Client: The target is a polyketide cyclase from unclassified Bacteroidota.

Target sequence: MIIESKIGKILRPAEEIYNILSDFRKIGPLLPKEYVKDVTITQDTCSFTAEGAGNMEIKIVNRNPFALIKYTSGSSVPVPFFFWVQLKEAVPGDTRLKLTLKAEIPKMMEFIVKSKIEKALNELVDKISAMQ

Starting minibinder: QRLEPGLSFEEFARELVRRALEERAKTDPALSAEVRAKHGSLDGAAREYPRYFLALVGPQVREEYEAYLS

This is the structural model for those sequences.
Amino acid sequence: MIIESKIGKILRPAEEIYNILSDFRKIGPLLPKEYVKDVTITQDTCSFTAEGAGNMEIKIVNRNPFALIKYTSGSSVPVPFFFWVQLKEAVPGDTRLKLTLKAEIPKMMEFIVKSKIEKALNELVDKISAMQ
Amino acid sequence: QRLEPGLSFEEFARELVRRALEERAKTDPALSAEVRAKHGSLDGAAREYPRYFLALVGPQVREEYEAYLS
């Protein structure tokens, strides 16, 4: 299952957005604090316990500076996934953002989660756009 | 149909999955039959599937649960 966000328009240089999103230590405001506990963060990794889902880990596995960050799940998560942040500076200081999630789930679960994931990705675009 | 009061977060998530499966079964009997063959019942699937559900959309489900409490 692959789901993409809307295209975000952010009046910031792509480098500024990339430098925040490529370092888990800087994304604290984006963490859904009521959902996660026992959080352990490094620059490249974020591990936590997700309510009702168990142990989760997110790792940065590929970087193309100012343009792309690729994340993946850890080895013992309920749902293996990949997640991409794509950035393109249309003109200086005006950046386009797209988020993509790829997750392996039972086909019957796809119809339950698809619209919720689309909404969640679009909301994350809005949160990233509103970062200070 | 309104949810009963007093559900825990995990019970709420199970009920969301159960209701979604029931609603789908009205328009897709083949999926309903597969669920019954694989899990024995819609209730059986509703006990197993919330782990996938919460792993992917847990923050949104938490938000919906807070609204249910209010």
């Amino acid at each position: 299952m692959i789901i993409e966000s809307k295209i975000g328009k952010i009046l910031r240089p792509a480098e500024e957005i990339y430098n925040i999103l490529s370092d888990f230590r800087k994304i604290g405001p984006l963490l859904p604090k009521e959902y996660v506990k026992d959080v352990t963060i490094t620059q490249d990794t974020c591990s936590f316990t997700a309510e009702g889902a168990g142990n989760m880990e997110i790792k940065i596995v590929n970087r193309n500076p100012f343009a792309l960050i690729k994340y993946t799940s850890g080895s013992s998560v309920p749902v293996p996934f990949f997640f991409w942040v794509q950035l393109k500076e249309a003109v200086p200081g005006d950046t386009r953002l797209k988020l993509t999630l790829k997750a392996e789930i039972p086909k019957m679960m796809e119809f339950i989660v698809k619209s919720k994931i689309e909404k969640a990705l679009n909301e994350l675009v809005d949160k990233i756009s509103a970062m200070q | 149909q309104r949810l009963e009061p007093g559900l825990s977060f995990e019970e709420f998530a199970r009920e969301l999955v159960r209701r979604a499966l029931e609603e789908r079964a009205k328009t897709d009997p083949a999926l309903s039959a597969e669920v019954r063959a694989k899990h024995g019942s819609l209730d059986g699937a509703a006990r197993e599937y919330p782990r996938y559900f919460l792993a992917l959309v847990g923050p949104q489900v938490r938000e919906e649960y807070e609204a249910y409490l209010s």

Consultant: All structures and binding effects here are computed estimates, untested by experiment.

Client: Is the Q60E candidate a tighter or a looser binder than the starting baseline?

Consultant: Neither; predicted affinity is about the same, so the baseline stays. The binder's Gln60, in helix 3, rests against target Lys116. Glutamate touches target Ala120 instead and sits near the like charge of Glu123, with no net benefit.

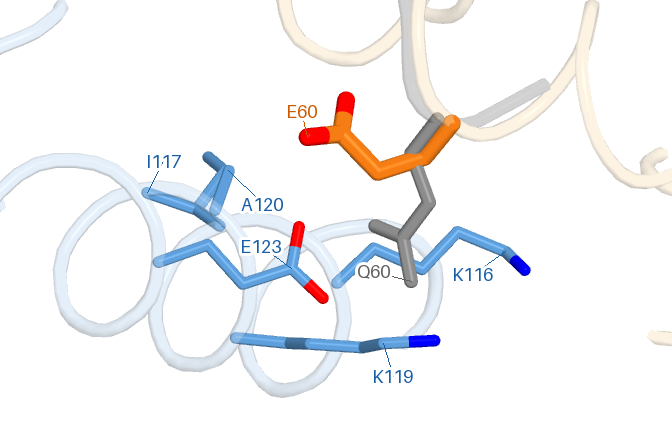
Q60E with the old side chain in gray, the new one in orange and target residues, including Lys116, Ala120 and Glu123, in blue. Throughout, dashed lines are the polar contacts of just the one model drawn; the description keeps to bonds found in a majority of the models.

Client: In which direction does A55M push binding?

Consultant: Nowhere; modelled binding stays put, and alanine remains. Binder Ala55 touches target Met56 and Pro78. Methionine adds the target's Val77, Val79 and Phe81 and a backbone hydrogen bond to Tyr35, but binder Leu56 loses Val79, which may offset the gain.

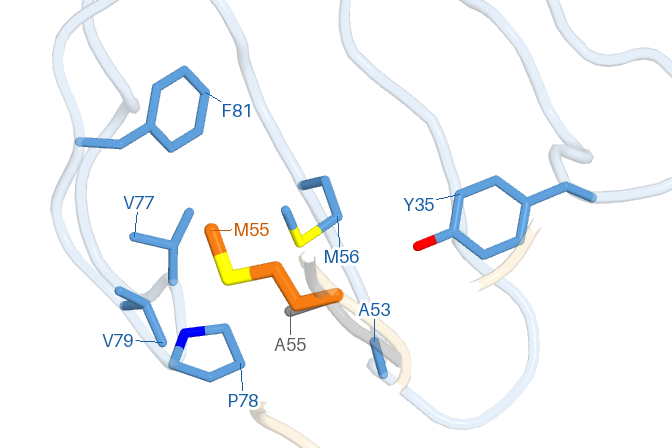
A55M among target Tyr35, Met56, Pro78, Val79 and Phe81.

Client: What does Y52V do to the interaction?

Consultant: It tightens the predicted interaction and becomes the baseline. Binder Tyr52 lies against target Val79 and Pro106, while valine here keeps only Val79. A compact side chain may suit this nonpolar patch, though the contacts alone don't explain the gain.

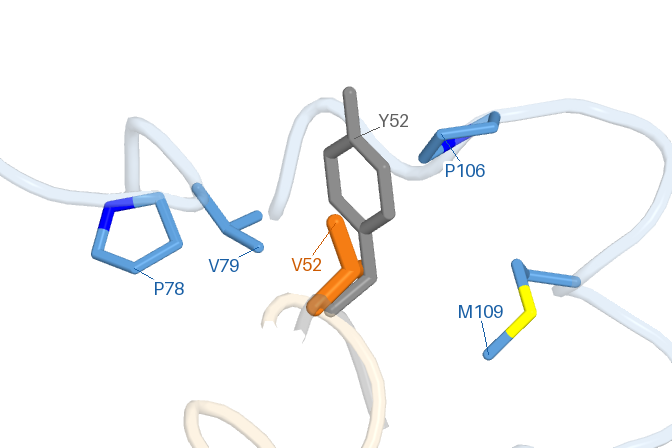
Y52V beside target Val79 and Pro106.

Client: Is E34A+V57I tighter or looser than that baseline?

Consultant: Looser, by prediction, so it is dropped. Binder residue 34 nearly lets go of target Met108, and binder Lys38 replaces Leu31 against that methionine. Binder Ile57 keeps valine's contacts with target Lys116 and Ile117. This pair alone cannot show which substitution costs more.

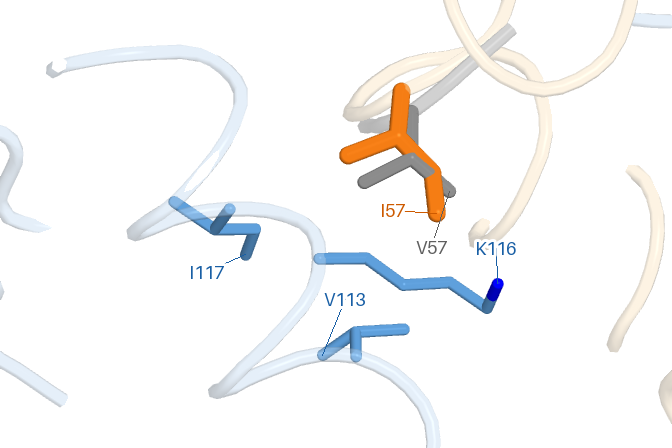
V57I beside target Val113, Lys116 and Ile117.

Client: Which way does F9Q move binding?

Consultant: Downward in the model, so Phe9 stays in the binder's helix 1. Both side chains touch target Glu51. Perhaps the ring covers that glutamate's carbon stem better than a flexible amide does.

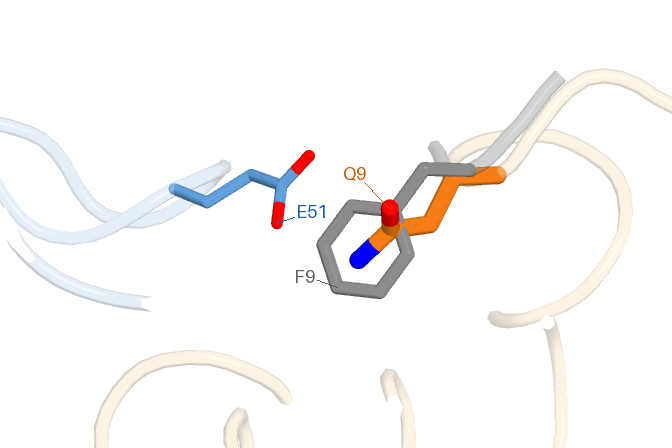
F9Q next to target Glu51.

Client: Say what V17P+Q60Y does to the interaction.

Consultant: It is predicted to loosen it, and neither substitution is kept. Binder Tyr60 still meets target Lys116, while binder residue 17 goes from grazing target Met109 and Ile112 to grazing only Ile112. Binder Phe53 loses target Lys116, Pro59 loses target Pro32, and Val57 trades target Ile117 for Val113. Proline may distort helix 1, but its effect isn't isolated.

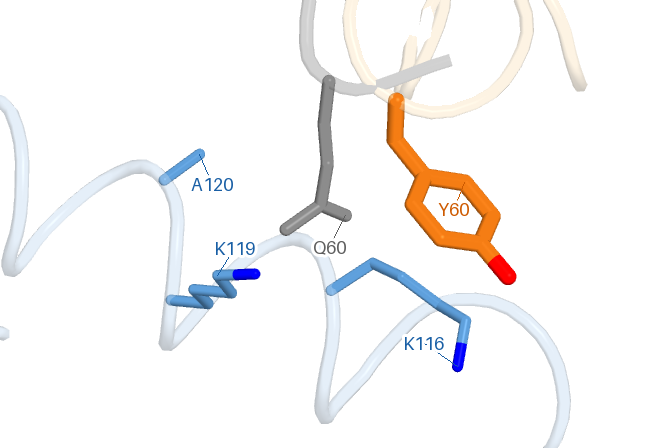
Q60Y near target Lys116, Lys119 and Ala120.

Client: Does V35M+L54D bind more tightly or more loosely?

Consultant: Far more loosely in the prediction, and it is discarded. In the baseline, binder Val35 touches target Met108, while Leu54 lies on target Gly52 and makes a backbone hydrogen bond to target Tyr35. The candidate cannot be placed reliably, so its contacts are unknown. Burying aspartate's charge is one possible cause.

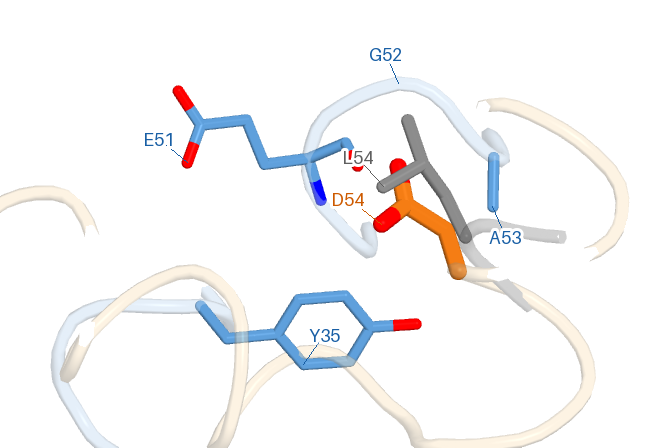
L54D laid onto the earlier design's pose, near target Tyr35, Glu51 and Gly52.

Client: Where does L31F take binding?

Consultant: Upward in the prediction, giving a new baseline. Binder Leu31, in helix 2, touches target Met108 and Phe111, and so does phenylalanine. The broader ring plausibly fits more closely against both.

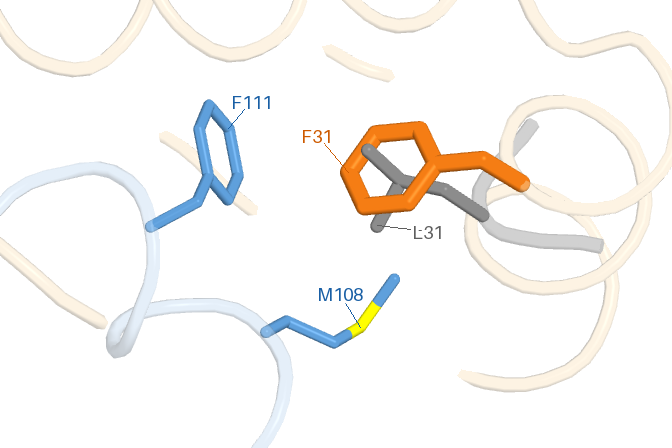
L31F with target Met108 and Phe111.

Client: How does E66Y affect the interaction?

Consultant: Not notably; the modelled interaction holds, and the baseline stands. Binder Glu66 sits near the like charge of target Glu34. Tyrosine leans on that residue and hydrogen bonds to it, but competition from water may leave the bond worth little.

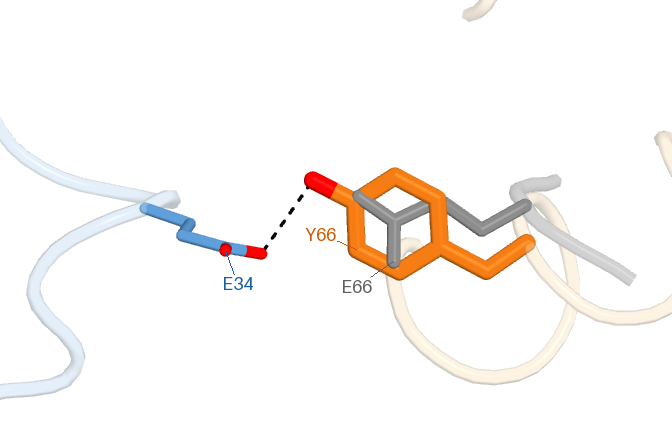
E66Y beside target Glu34.

Client: Is the E10V+L21F candidate tighter or looser?

Consultant: Tighter in the model, and both substitutions carry forward. Binder Leu21 touches target Phe111 and Ile112, and phenylalanine extends across this hydrophobic patch to Met108 and Met109. Binder Val10 only grazes target Gly52, where glutamate makes fuller contact. This candidate doesn't separate their effects.

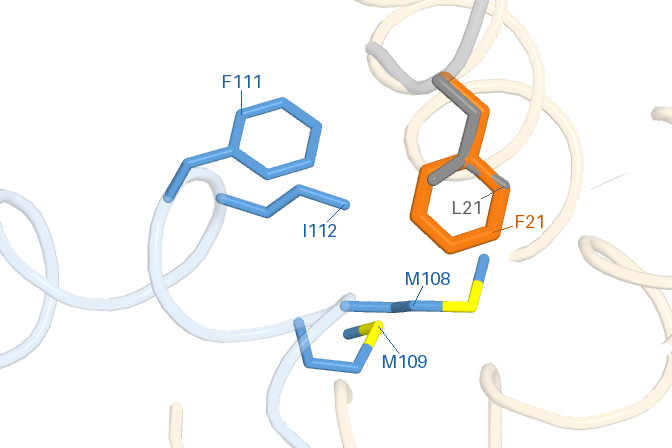
L21F among target Met108, Met109, Phe111 and Ile112.

Client: In which direction does F53Y push binding?

Consultant: Nowhere much, by prediction, so the binder keeps Phe53. Either ring nestles among target Met109, Ile112, Val113 and Lys116. The added hydroxyl seems tolerated without finding a new partner.

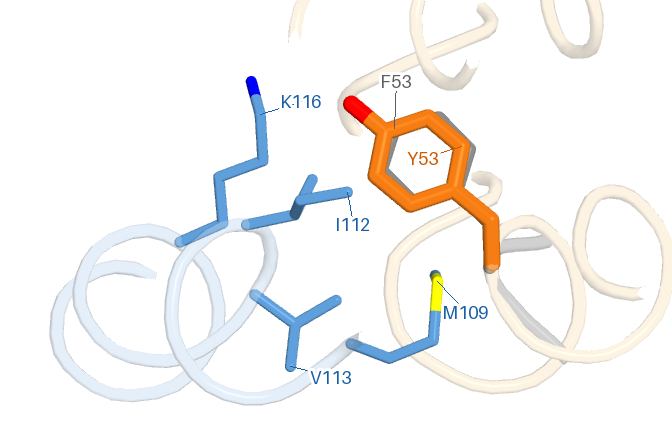
F53Y among target Met109, Ile112, Val113 and Lys116.

Client: What does L54F do to the interaction?

Consultant: It greatly loosens the predicted interaction, so binder Leu54 stays. Phenylalanine retains the backbone hydrogen bond to target Tyr35 and the contact with Gly52, and adds Ala53. However, binder Arg51 loses target Ala53, and binder Leu56 loses target Val113. The bulky ring may keep helix 3 from seating properly.

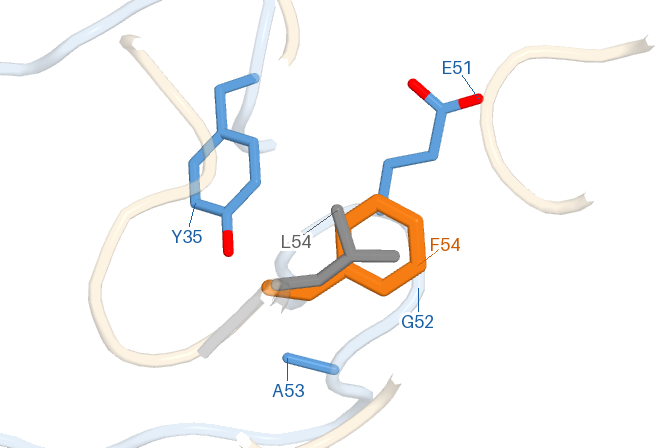
L54F near target Tyr35, Gly52 and Ala53.

Client: Is E34A alone tighter or looser than the baseline?

Consultant: Neither; computed affinity roughly matches, and it isn't adopted. Shortening binder Glu34 nearly removes its contact with target Met108, but binder Lys38 steps in. That points to V57I as the liability in the earlier pair, although the baseline has since changed.

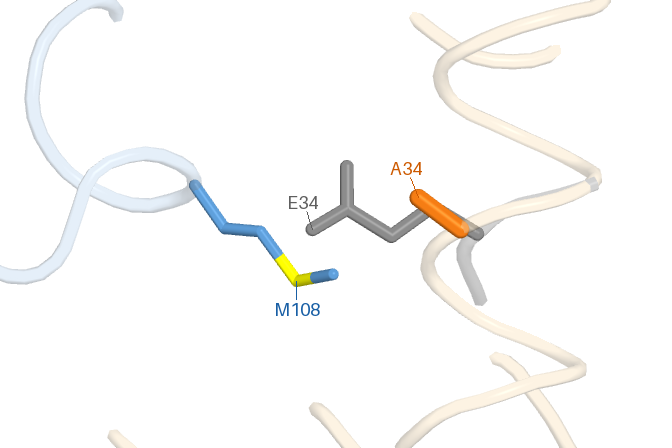
The binder's E34A beside target Met108.

Client: Which way does V57A send binding?

Consultant: Downward, as modelled, so valine stays. Binder Val57 now touches target Val113 and Lys116, whereas alanine reaches only Lys116. Binder Gln60 also loses its hydrogen bond to the Lys116 backbone, while picking up target Lys119. Alanine probably leaves this spot underfilled.

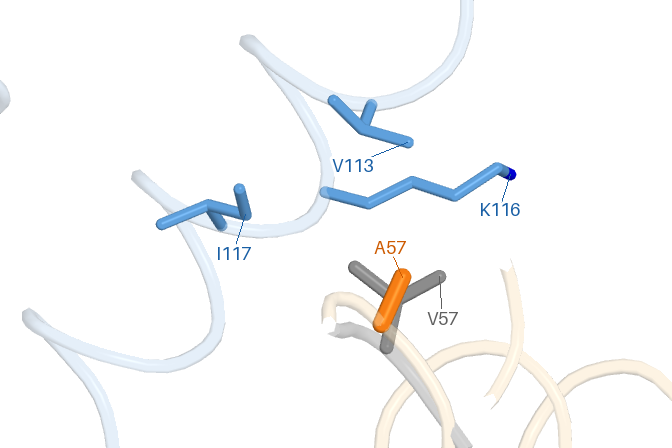
V57A near target Val113, Lys116 and Ile117.

Client: Tell me what V17I does to the interaction.

Consultant: It is expected to tighten it, and it joins the baseline. Both side chains touch target Met109, and binder Arg51 stops packing against target Ala53, so the contacts offer no clear explanation. The extra carbon may fill space beside the methionine.

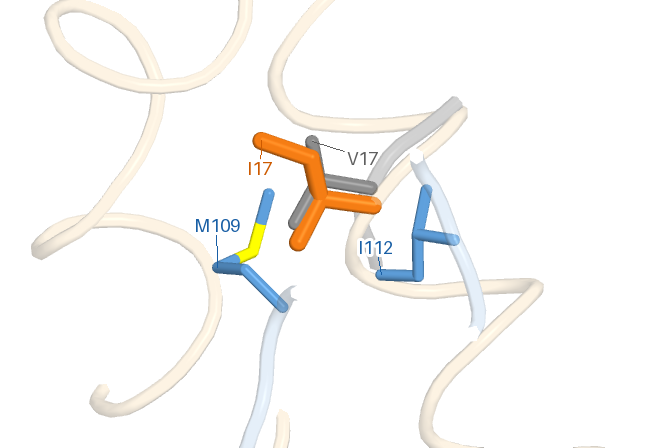
V17I beside target Met109 and Ile112.

Client: Does R24V+G58M make a tighter or a looser binder?

Consultant: A far looser one, by prediction, so it is dropped. Binder Val24 touches target Phe111, as arginine does. Binder Gly58 only grazes target Tyr35, whereas methionine presses on target Ala50 and Glu51. Despite gains elsewhere, binder Leu54 loses its hydrogen bond to target Tyr35, Pro59 loses target Pro32, and Ala20 loses target Phe111. Methionine may wedge the surfaces apart, though neither substitution is isolated.

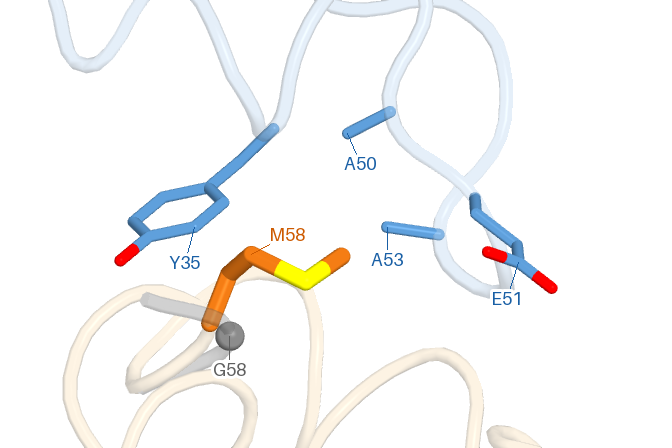
G58M near target Tyr35, Ala50 and Glu51.

Client: In which direction does F21L push binding?

Consultant: Downward in the model, so binder Phe21 stays. Leucine keeps target Met108, Phe111 and Ile112 but misses Met109. Binder Ala20 also loses target Phe111, though binder Val35 gains Met108. With binder Val10 still present, this reversal suggests that the ring matters in itself.

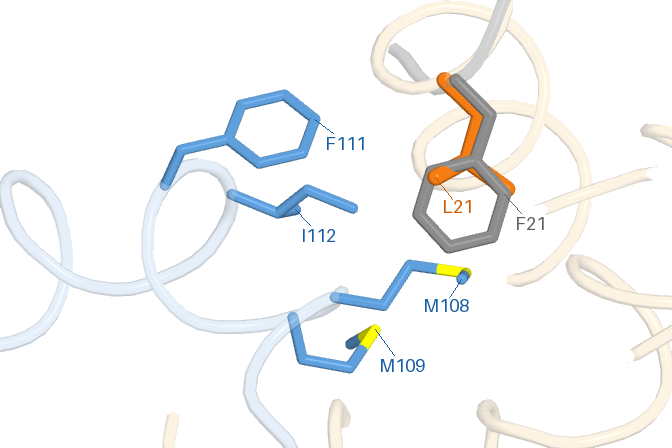
F21L with target Met108, Met109, Phe111 and Ile112.

Client: What does F21A do to the interaction?

Consultant: It sharply loosens the predicted interaction, and the baseline stands. Of the patch that binder Phe21 covers, alanine merely brushes target Phe111. The decline from phenylalanine to leucine to alanine suggests that hydrophobic coverage counts here.

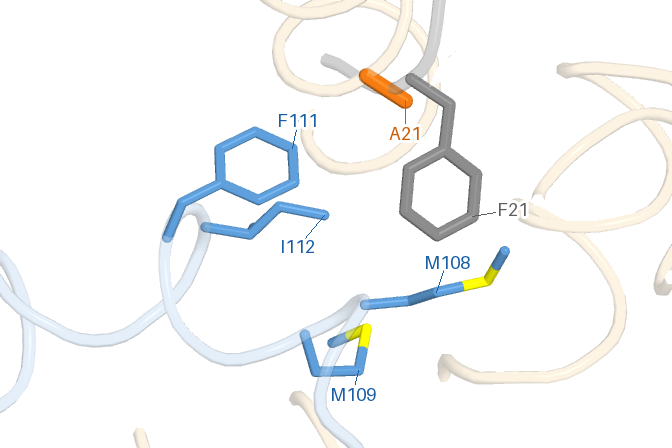
F21A facing target Met108, Met109, Phe111 and Ile112.

Client: Which design is best overall?

Consultant: The one carrying E10V+V17I+L21F+L31F+Y52V. It is predicted to bind far better than the start, and its interface is modelled with confidence.

Its sequence: QRLEPGLSFVEFARELIRRAFEERAKTDPAFSAEVRAKHGSLDGAAREYPRVFLALVGPQVREEYEAYLS

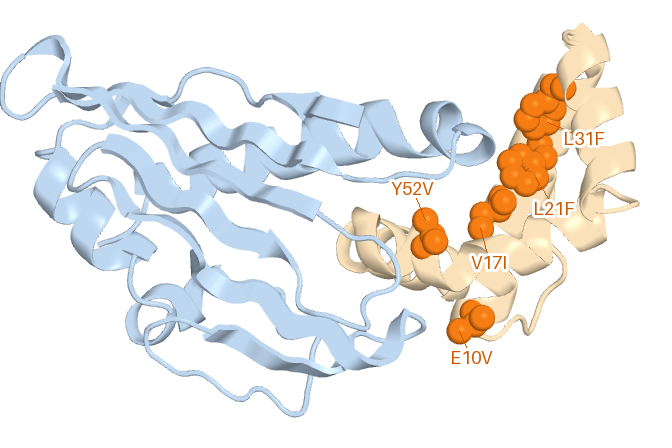
The whole final complex, with the target pale blue, the binder pale orange and side chains that differ from the start as orange spheres.

Client: What does this target want from a binder?

Consultant: The predictions favor generous hydrophobic cover over the target's Met108, Met109, Phe111 and Ile112, supplied by binder Phe21, Phe31 and Ile17. Along binder helix 3, they favor fit over bulk: valine at 52 and 57, an aromatic ring at 53 and leucine at 54. Binder Leu56 and Pro59 add nonpolar contacts, while Arg62 and Glu64 form salt bridges with target Glu51 and Lys116 respectively, though no candidate varies those positions.

The predictions argue against shrinking binder residues 21 or 57, and against glutamine at 9 or phenylalanine at 54. Proline at 17, aspartate at 54, isoleucine at 57 and methionine at 58 are also suspect, although each appears only in a pair.